Researcher: The target is a domain of the human collagen alpha-1(XXI) chain, UniProt Q96P44: GFDILLGLDVNKKVKKRIQLSPKKIKGYEVTSKVDLSELTSNVFPEGLPPSYVFVSTQRFKVKKIWDLWRILTIDGRPQIAVTLNGVDKILLFTTTSVINGSQVVTFANPQVKTLFDEGWHQIRLLVTEQDVTLYIDDQQIENKPLHPVLGILINGQTQIGKYSGKEETVQFDVQKLRIYCDP

The starting nanobody, numbered sequentially along its chain, is: EVQLVESGGGVVQPGGSLRLSCAASGFTFSDYALYWYRQAAGIERELIASIYSGGSTNYVDSVKGRFTISRDNSENTMYLQMNSLRAEDTGLYYCARVEYDFVWGSYEYFDYWGQGTLVTVSS

Predicted structure:
């Protein structure tokens, strides 16, 4: 799989670590002064397959709308994004679409609100060619259909922890952010 | 109010160089990626280069190696150094700030543009 934290050099850019237990690997405390961006061609030189699993473990206090992970076109438009909407306490998944270039899946199940309790949570998105399934803390929350996808363009930027529509880094803690491509 | 003002356009011979500037005001400059677009007569604007707040850059293939985008966050100014200019580089050059917001399950895009500066490459 791909380690997005490694691909964006988080271990070099984020100085402060969070120790989760005496023997467990620490997470990262991301401050607003850090820029977690990289050329998509450096992180995903062959793009992404149509099927993959996204896994992240994070905690945050942010009440605004922000992108935990996003892949932008060269002109700054989202192709893929995992968005945490702190205003409505919902999760949104953006991917490509043959119909309109992109599509957005909204996860508004009441159980999604637990992500916004300022505690550690694992998000898992199982993306197939036909649907996407959201898991939170190992519980399946919701499955939603997808229109057929396009491949991604790799000539833009891959970023984590940015306010939606901006380059300002969100203050949050993260210990895992990975893509698994093998079904 | 968001304002973007381009300058530095002019007439230059093939093989020549120009440096464009984009002065920005009305927003926190360092919070945004910035873009150069160009428009030849009778066609749609095309993106040519982008620069993110941390300084990383992207270029379309037609300008790679010839154009360099840069920014000075302390002066709220973006630049485009254009070298080895060709006739097909002629056009109106715009700086842009793209913003999006997420409303009711979809993205809404807000593009802010300057008025443009004209670059003419002719012998």
């Amino acid at each position: 799989g791909f380690d997005i934290l490694l691909g964006l050099d988080v271990n070099k850019k984020v100085k402060k670590r969070i120790q989760l237990s005496p023997k467990k690997i620490k997470g990262y405390e991301v401050t607003s002064k850090v820029d977690l961006s990289e050329l998509t061609s450096n992180v995903f030189p062959e793009g992404l397959p149509p099927s993959y699993v996204f896994v992240s473990t994070q905690r945050f206090k942010v009440k605004k709308i922000w992108d935990l992970w996003r892949i932008l076109t060269i002109d700054g438009r989202p192709q893929i994004a995992v968005t945490l909407n702190g205003v409505d306490k919902i999760l949104l998944f953006t991917t490509t679409s043959v119909i309109n270039g992109s599509q957005v899946v909204t996860f508004a199940n009441p159980q999604v609100k637990t992500l916004f309790d300022e505690g550690w949570h694992q998000i898992r998105l199982l993306v197939t060619e036909q649907d996407v399934t959201l898991y939170i803390d190992d519980q399946q929350i919701e499955n939603k259909p997808l229109h057929p996808v396009l491949g991604i363009l790799i000539n833009g930027q891959t970023q984590i922890g940015k306010y939606s529509g901006k380059e300002e880094t969100v203050q949050f803690d993260v210990q895992k952010l990975r893509i698994y491509c093998d079904p | 109010e968001v304002q973007l003002v381009e300058s530095g356009g002019g007439v230059v011979q093939p093989g020549g160089s120009l440096r464009l500037s984009c002065a920005a005001s009305g927003f926190t400059f360092s919070d945004y990626a910035l873009y150069w677009y160009r428009q030849a007569a009778g066609i749609e604007r095309e993106l040519i280069a982008s620069i993110y707040s941390g300084g990383s850059t992207n270029y379309v293939d037609s300008v790679k190696g010839r154009f360099t985008i840069s920014r000075d966050n302390s002066e709220n100014t973006m630049y485009l150094q254009m070298n080895s200019l060709r006739a097909e580089d002629t056009g109106l050059y715009y700086c842009a700030r793209v913003e999006y917001d997420f409303v009711w399950g979809s993205y809404e895009y807000f593009d802010y543009w300057g008025q443009g500066t004209l670059v003419t490459v002719s012998s």

Modeller: Every structure and binding effect discussed here is computed rather than measured.

Researcher: What does F102Y+W104S do in the binder's CDR3?

Modeller: The predicted effect is slightly positive, and this becomes the working design. Binder Y102 still rests on target L92 but trades target V104 for I65. Binder position 104 has no lasting contact before or after, and neither mutation can be credited separately.

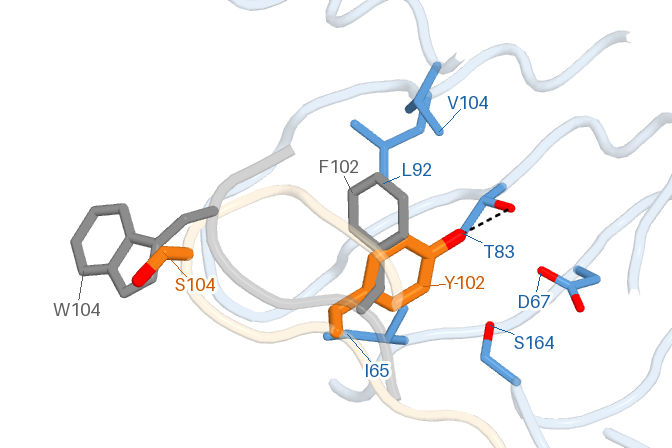
F102Y+W104S near target I65, T83, L92 and V104, with old side chains gray, new ones orange and target residues blue. In every panel, a dashed line is a polar contact in that particular model; the text goes by what most predictions agree on, which may be fewer bonds.

Researcher: And D101T+S104W+E108K, in the same loop?

Modeller: Predicted affinity is higher, so all three stay. The restored tryptophan only grazes target T106, while binder positions 101 and 108 remain without stable partners. The loop loses two acids and gains a base, but the contacts do not explain the gain.

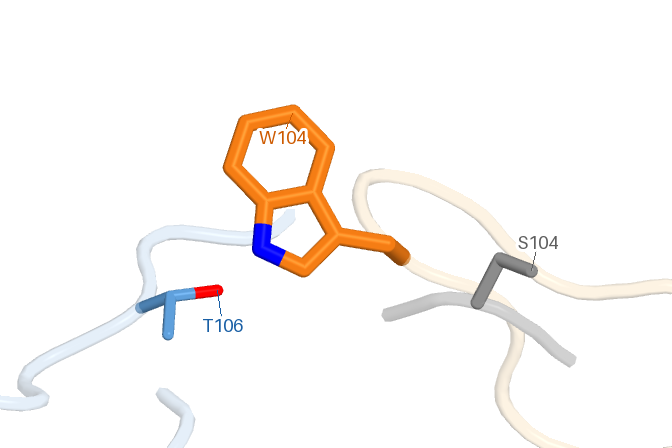
S104W beside target T106.

Researcher: What about Y35E in CDR1?

Modeller: It is strongly disfavored by the calculation and is dropped. The tyrosine lies against target D75 and G76; with glutamate, no reliable binding arrangement emerges. Losing the ring and placing an acid beside target D75 plausibly both hurt.

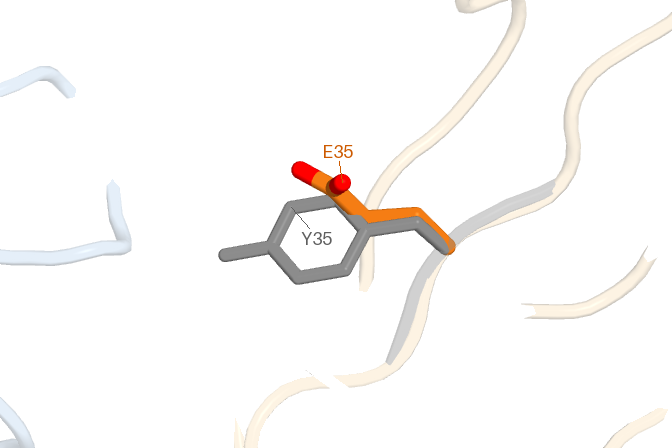
Y35E, with the old binder overlaid on the new pose and no target residue near enough to draw.

Researcher: How does D31S+N58Y fare?

Modeller: Predicted affinity is lower, so the working design stands. In CDR1, S31 keeps the backbone hydrogen bond to target E167 and removes an acid near target E168. In CDR2, Y58 lies against target I74 and N155 but lacks the asparagine's hydrogen bonds to target Q157 and the N155 backbone, a possible cost.

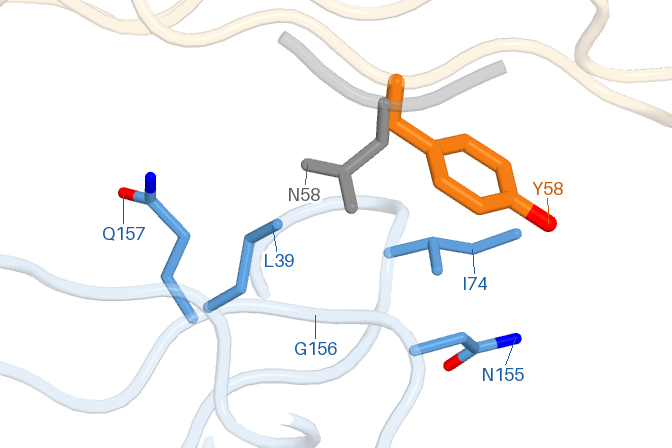
N58Y near target I74, N155 and Q157.

Researcher: What comes of A33S+G54S+Y109T, one in each CDR?

Modeller: The combination is expected to help and is carried forward. Where alanine simply touches target E167, binder S33 hydrogen-bonds to it through backbone and side chain. Binder T109 gives up target P78 but hydrogen-bonds to target R77, while binder S54 makes only glancing contact. Small hydroxyl groups may suit these charged partners, though no mutation is isolated.

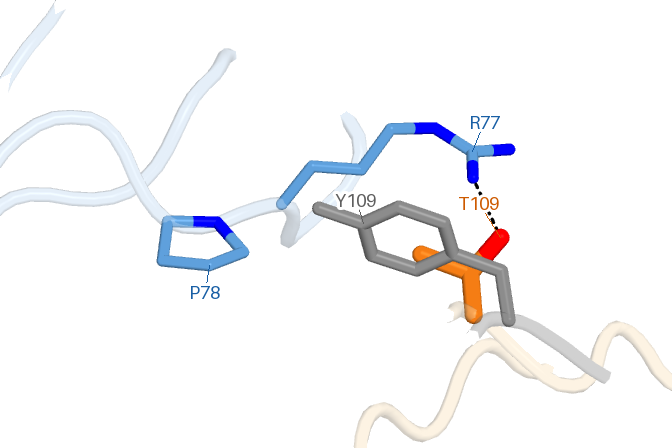
Y109T beside target R77 and P78.

Researcher: And Y35H?

Modeller: The predicted effect is negative, so tyrosine stays. Histidine still meets target D75, but binder Y32 and S33 lose their hydrogen bonds to target E168 and E167, respectively. Taken with the glutamate result, this suggests that the larger ring helps seat CDR1.

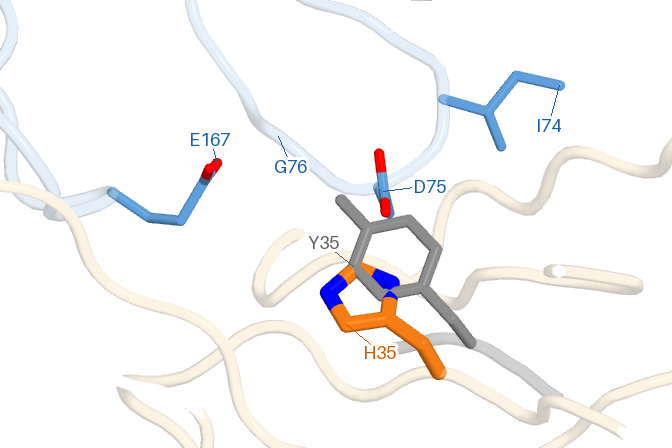
Y35H near target I74, D75, G76 and E167.

Researcher: What happens with N58Y+V98K?

Modeller: The pair is expected to hurt and is set aside. Binder Y58 again forfeits the hydrogen bond to the target's N155 backbone. In CDR3, K98 touches target R77 as valine does and adds a salt bridge to target D75, but brings two positive charges together.

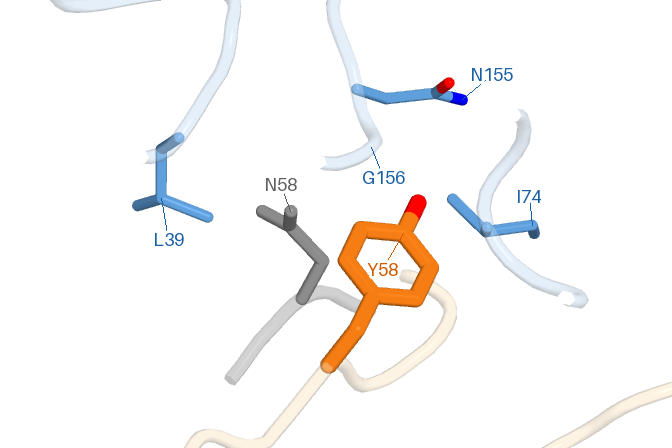
N58Y beside target L39, I74 and N155.

Researcher: And N58Y+T101K+S106T?

Modeller: Predicted affinity is much lower, and none is kept. Binder Y58 loses the same hydrogen bond, position 101 remains without a stable partner, and T106, like serine, only brushes target V104. Binder Y32 and S33 also lose hydrogen bonds. This design alone cannot apportion the damage.

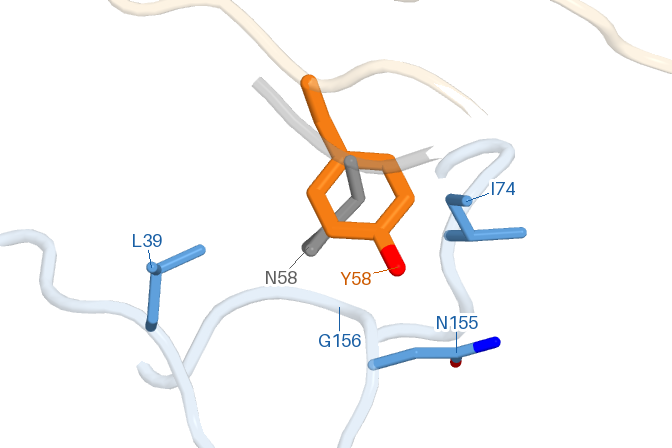
N58Y with target I74, N155 and G156.

Researcher: What does V98K do alone?

Modeller: It is slightly favored by the calculation and joins the working design. The new salt bridge to target D75 may just outweigh repulsion from target R77. The comparison also implicates N58Y in the earlier N58Y+V98K result.

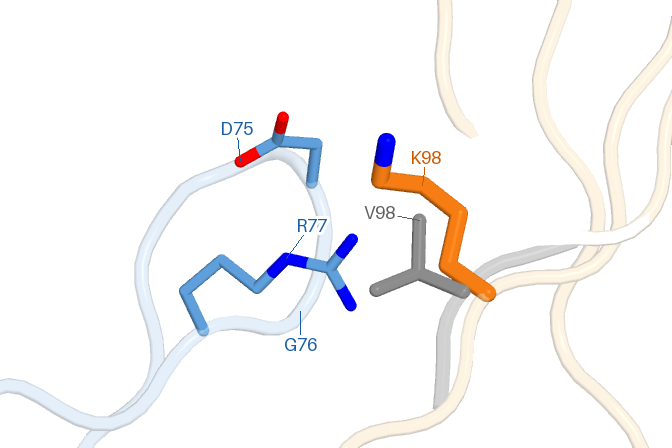
V98K beside target D75, G76 and R77.

Researcher: And T101K alone?

Modeller: The predicted effect is strongly negative, so threonine remains. Neither side chain steadily touches the target, so direct contacts offer no explanation. Elsewhere, binder S33 loses its backbone hydrogen bond to target E167, and binder Y37 its hydrogen bond to target D75. An indirect effect through CDR3 shape is possible.

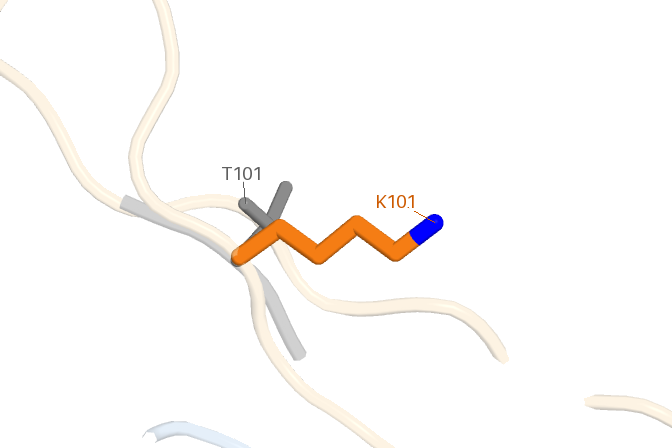
T101K, with no target residue within drawing distance.

Researcher: How about N58Y+S106T+Y112V?

Modeller: The calculation disfavors it, leaving the working design unchanged. Binder Y58 once more touches target N155 without hydrogen-bonding to it. In CDR3, position 106 still skims target V104 and position 112 has no persistent contact either way. The lost bond is a candidate cause, but it is not isolated.

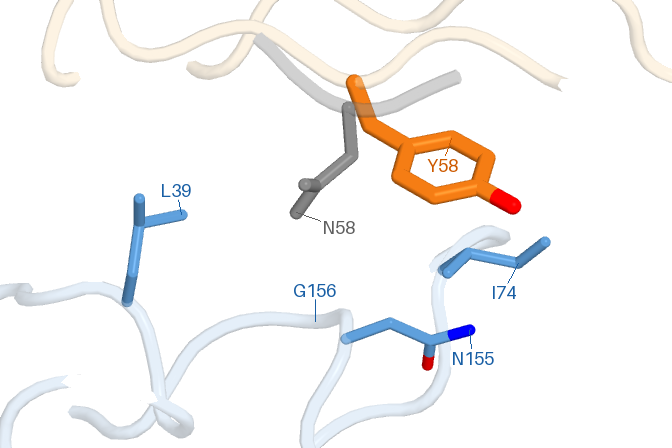
N58Y near target L39, I74, N155 and G156.

Researcher: What does Y102W+Y107E do in CDR3?

Modeller: It is expected to hurt badly and is discarded. Binder W102 reaches more of the target, adding I65, P78 and T94, and exchanges a hydrogen bond to target T83 for one to S164. Binder E107 replaces ring packing against target R77 with a salt bridge. These contacts look attractive and do not readily explain the drop; perhaps an acid is a poor substitute for a ring over target P78.

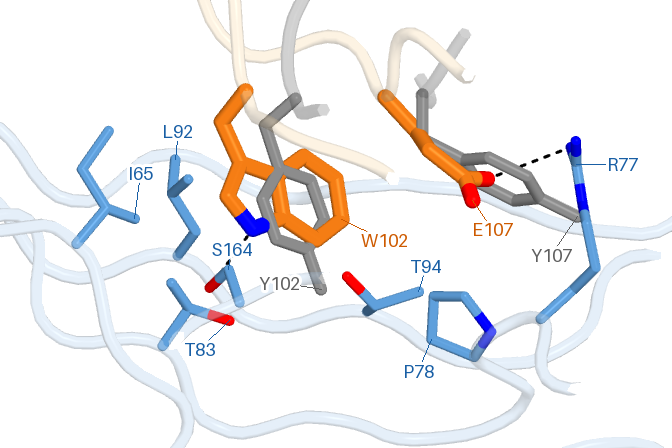
Y102W+Y107E among target I65, R77, P78, T83, L92 and S164.

Researcher: And D31S+S56H+W104P?

Modeller: Predicted affinity is slightly higher, and all three are adopted. Binder S31 stays peripheral, H56 in CDR2 meets target L39 as serine does, and binder P104 gives up the tryptophan's contact with target T106. Binder Y32 now lies along target K166, E167 and E168, which might account for the small gain.

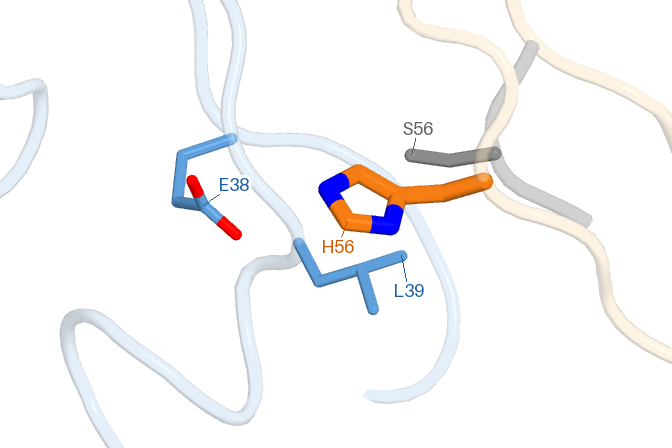
S56H beside target E38 and L39.

Researcher: What about S106T by itself?

Modeller: The predicted effect is about neutral, so serine stays. Both side chains graze target V104, and threonine also brushes target S102. Its extra methyl group seems to find little to pack against.

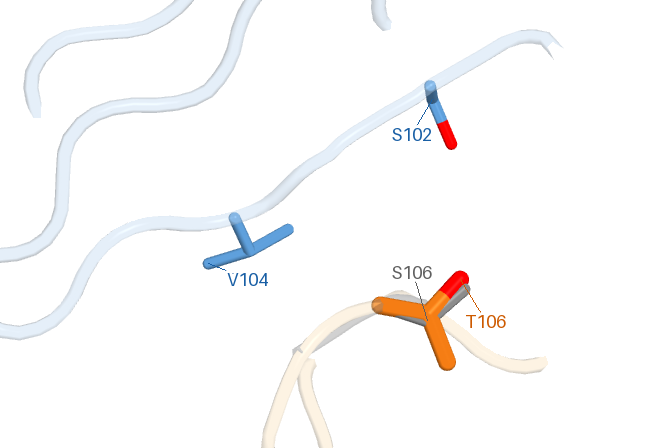
S106T near target S102 and V104.

Researcher: How does T101K+Y112L turn out?

Modeller: Predicted affinity is lower, and the pair is dropped. Neither position holds a target contact before or after, yet binder K98 loses its salt bridge to target D75. The direction matches T101K alone, although the leucine's share is unknown.

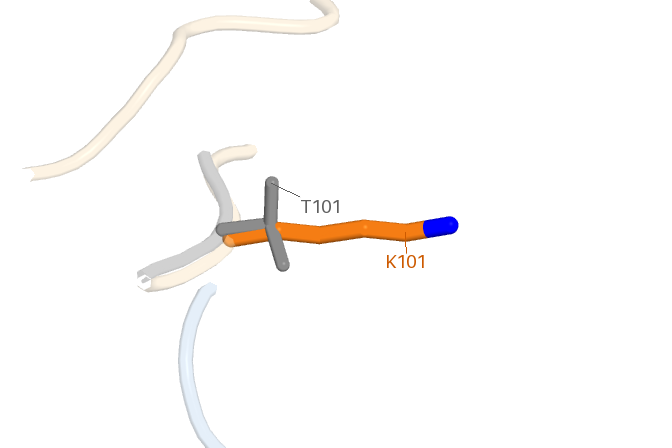
T101K, with no target residue close enough to show.

Researcher: And S50A+S106T?

Modeller: Predicted affinity is essentially unchanged, so neither is adopted. In CDR2, alanine removes the serine's hydrogen bond to the backbone of target I74, while binder T106 remains marginal. Since S106T alone is neutral in the calculation, that bond appears dispensable.

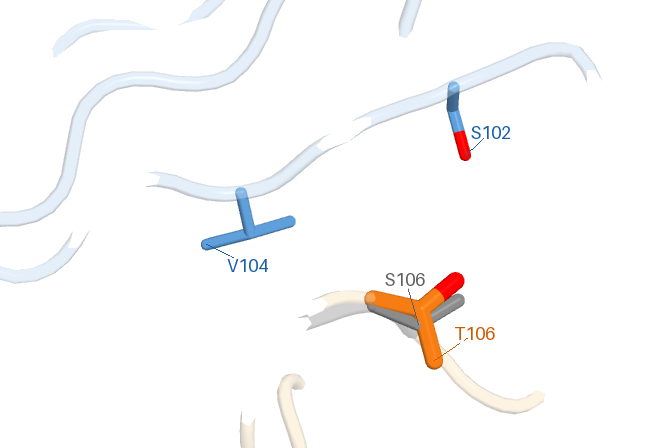
S106T alongside target S102 and V104.

Researcher: What does S50A+H56Y+N58Y do in CDR2?

Modeller: The calculation slightly favors it, making it the working design. Binder Y56 keeps the histidine's contact with target L39, adds packing against target E38 and hydrogen-bonds to target E38 and N42. Binder A50 and Y58 give up hydrogen bonds to the backbones of target I74 and N155, respectively. The longer reach of Y56 may offset those losses, so this does not show that N58Y itself helps.

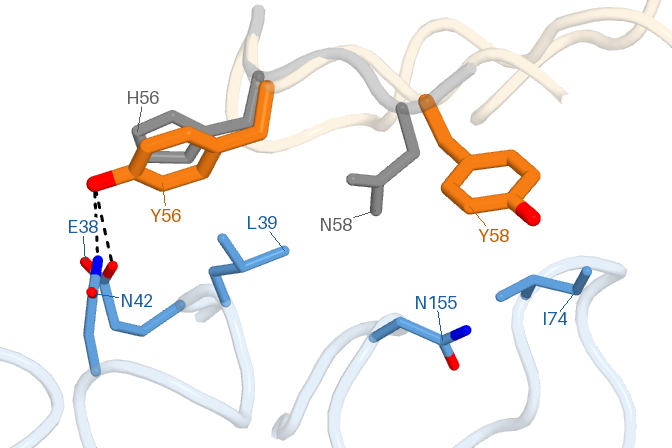
H56Y+N58Y near target E38, L39, N42, I74 and N155.

Researcher: Which design is best overall?

Modeller: That one, with much higher predicted affinity than the start and a confidently modelled interface. It carries D31S+A33S+S50A+G54S+S56Y+N58Y+V98K+D101T+F102Y+W104P+E108K+Y109T, and its sequence is: EVQLVESGGGVVQPGGSLRLSCAASGFTFSSYSLYWYRQAAGIERELIAAIYSSGYTYYVDSVKGRFTISRDNSENTMYLQMNSLRAEDTGLYYCARKEYTYVPGSYKTFDYWGQGTLVTVSS

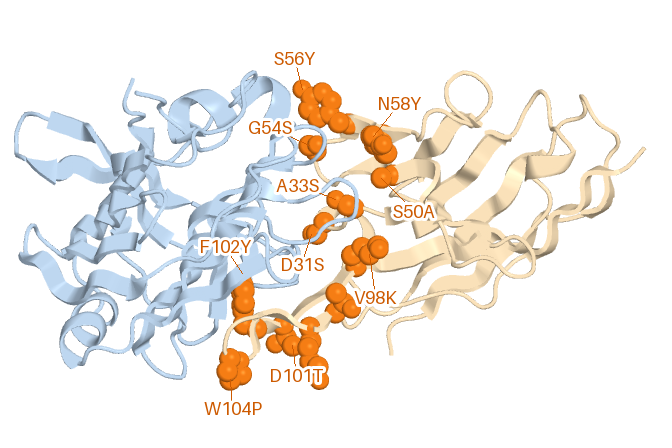
The whole final complex, with the target pale blue, the binder pale orange and side chains that differ from the start as orange spheres.

Researcher: What does this target want from a binder?

Modeller: The predictions favor tyrosines for packing, surrounded by polar partners for the target's charged loops. In CDR1, that means Y35 against target D75, with Y32 and a small hydroxyl at 33 engaging target K166 to E168. In CDR2, the best design spreads Y52, Y56 and Y58 over target L39 and I74, while binder S53 and S54 hydrogen-bond to target D35, S37 and Q157.

In CDR3, Y100 and Y107 cover target P78, and binder Y102 sits on target T83, L92 and V104. Charges are matched locally: binder K98 lies by target D75, binder E99 pairs with target K166, and binder D111 with target R77. Many of these residues are never varied or change only in groups, so their individual worth is uncertain.

The predictions argue against glutamate or histidine at binder position 35, lysine at 101 despite its lack of contacts, and Y102W+Y107E together. N58Y calls for caution, since it appears in a favored design only alongside S50A+H56Y. Serine or alanine at binder position 50, and serine or threonine at 106, are expected to serve about equally well.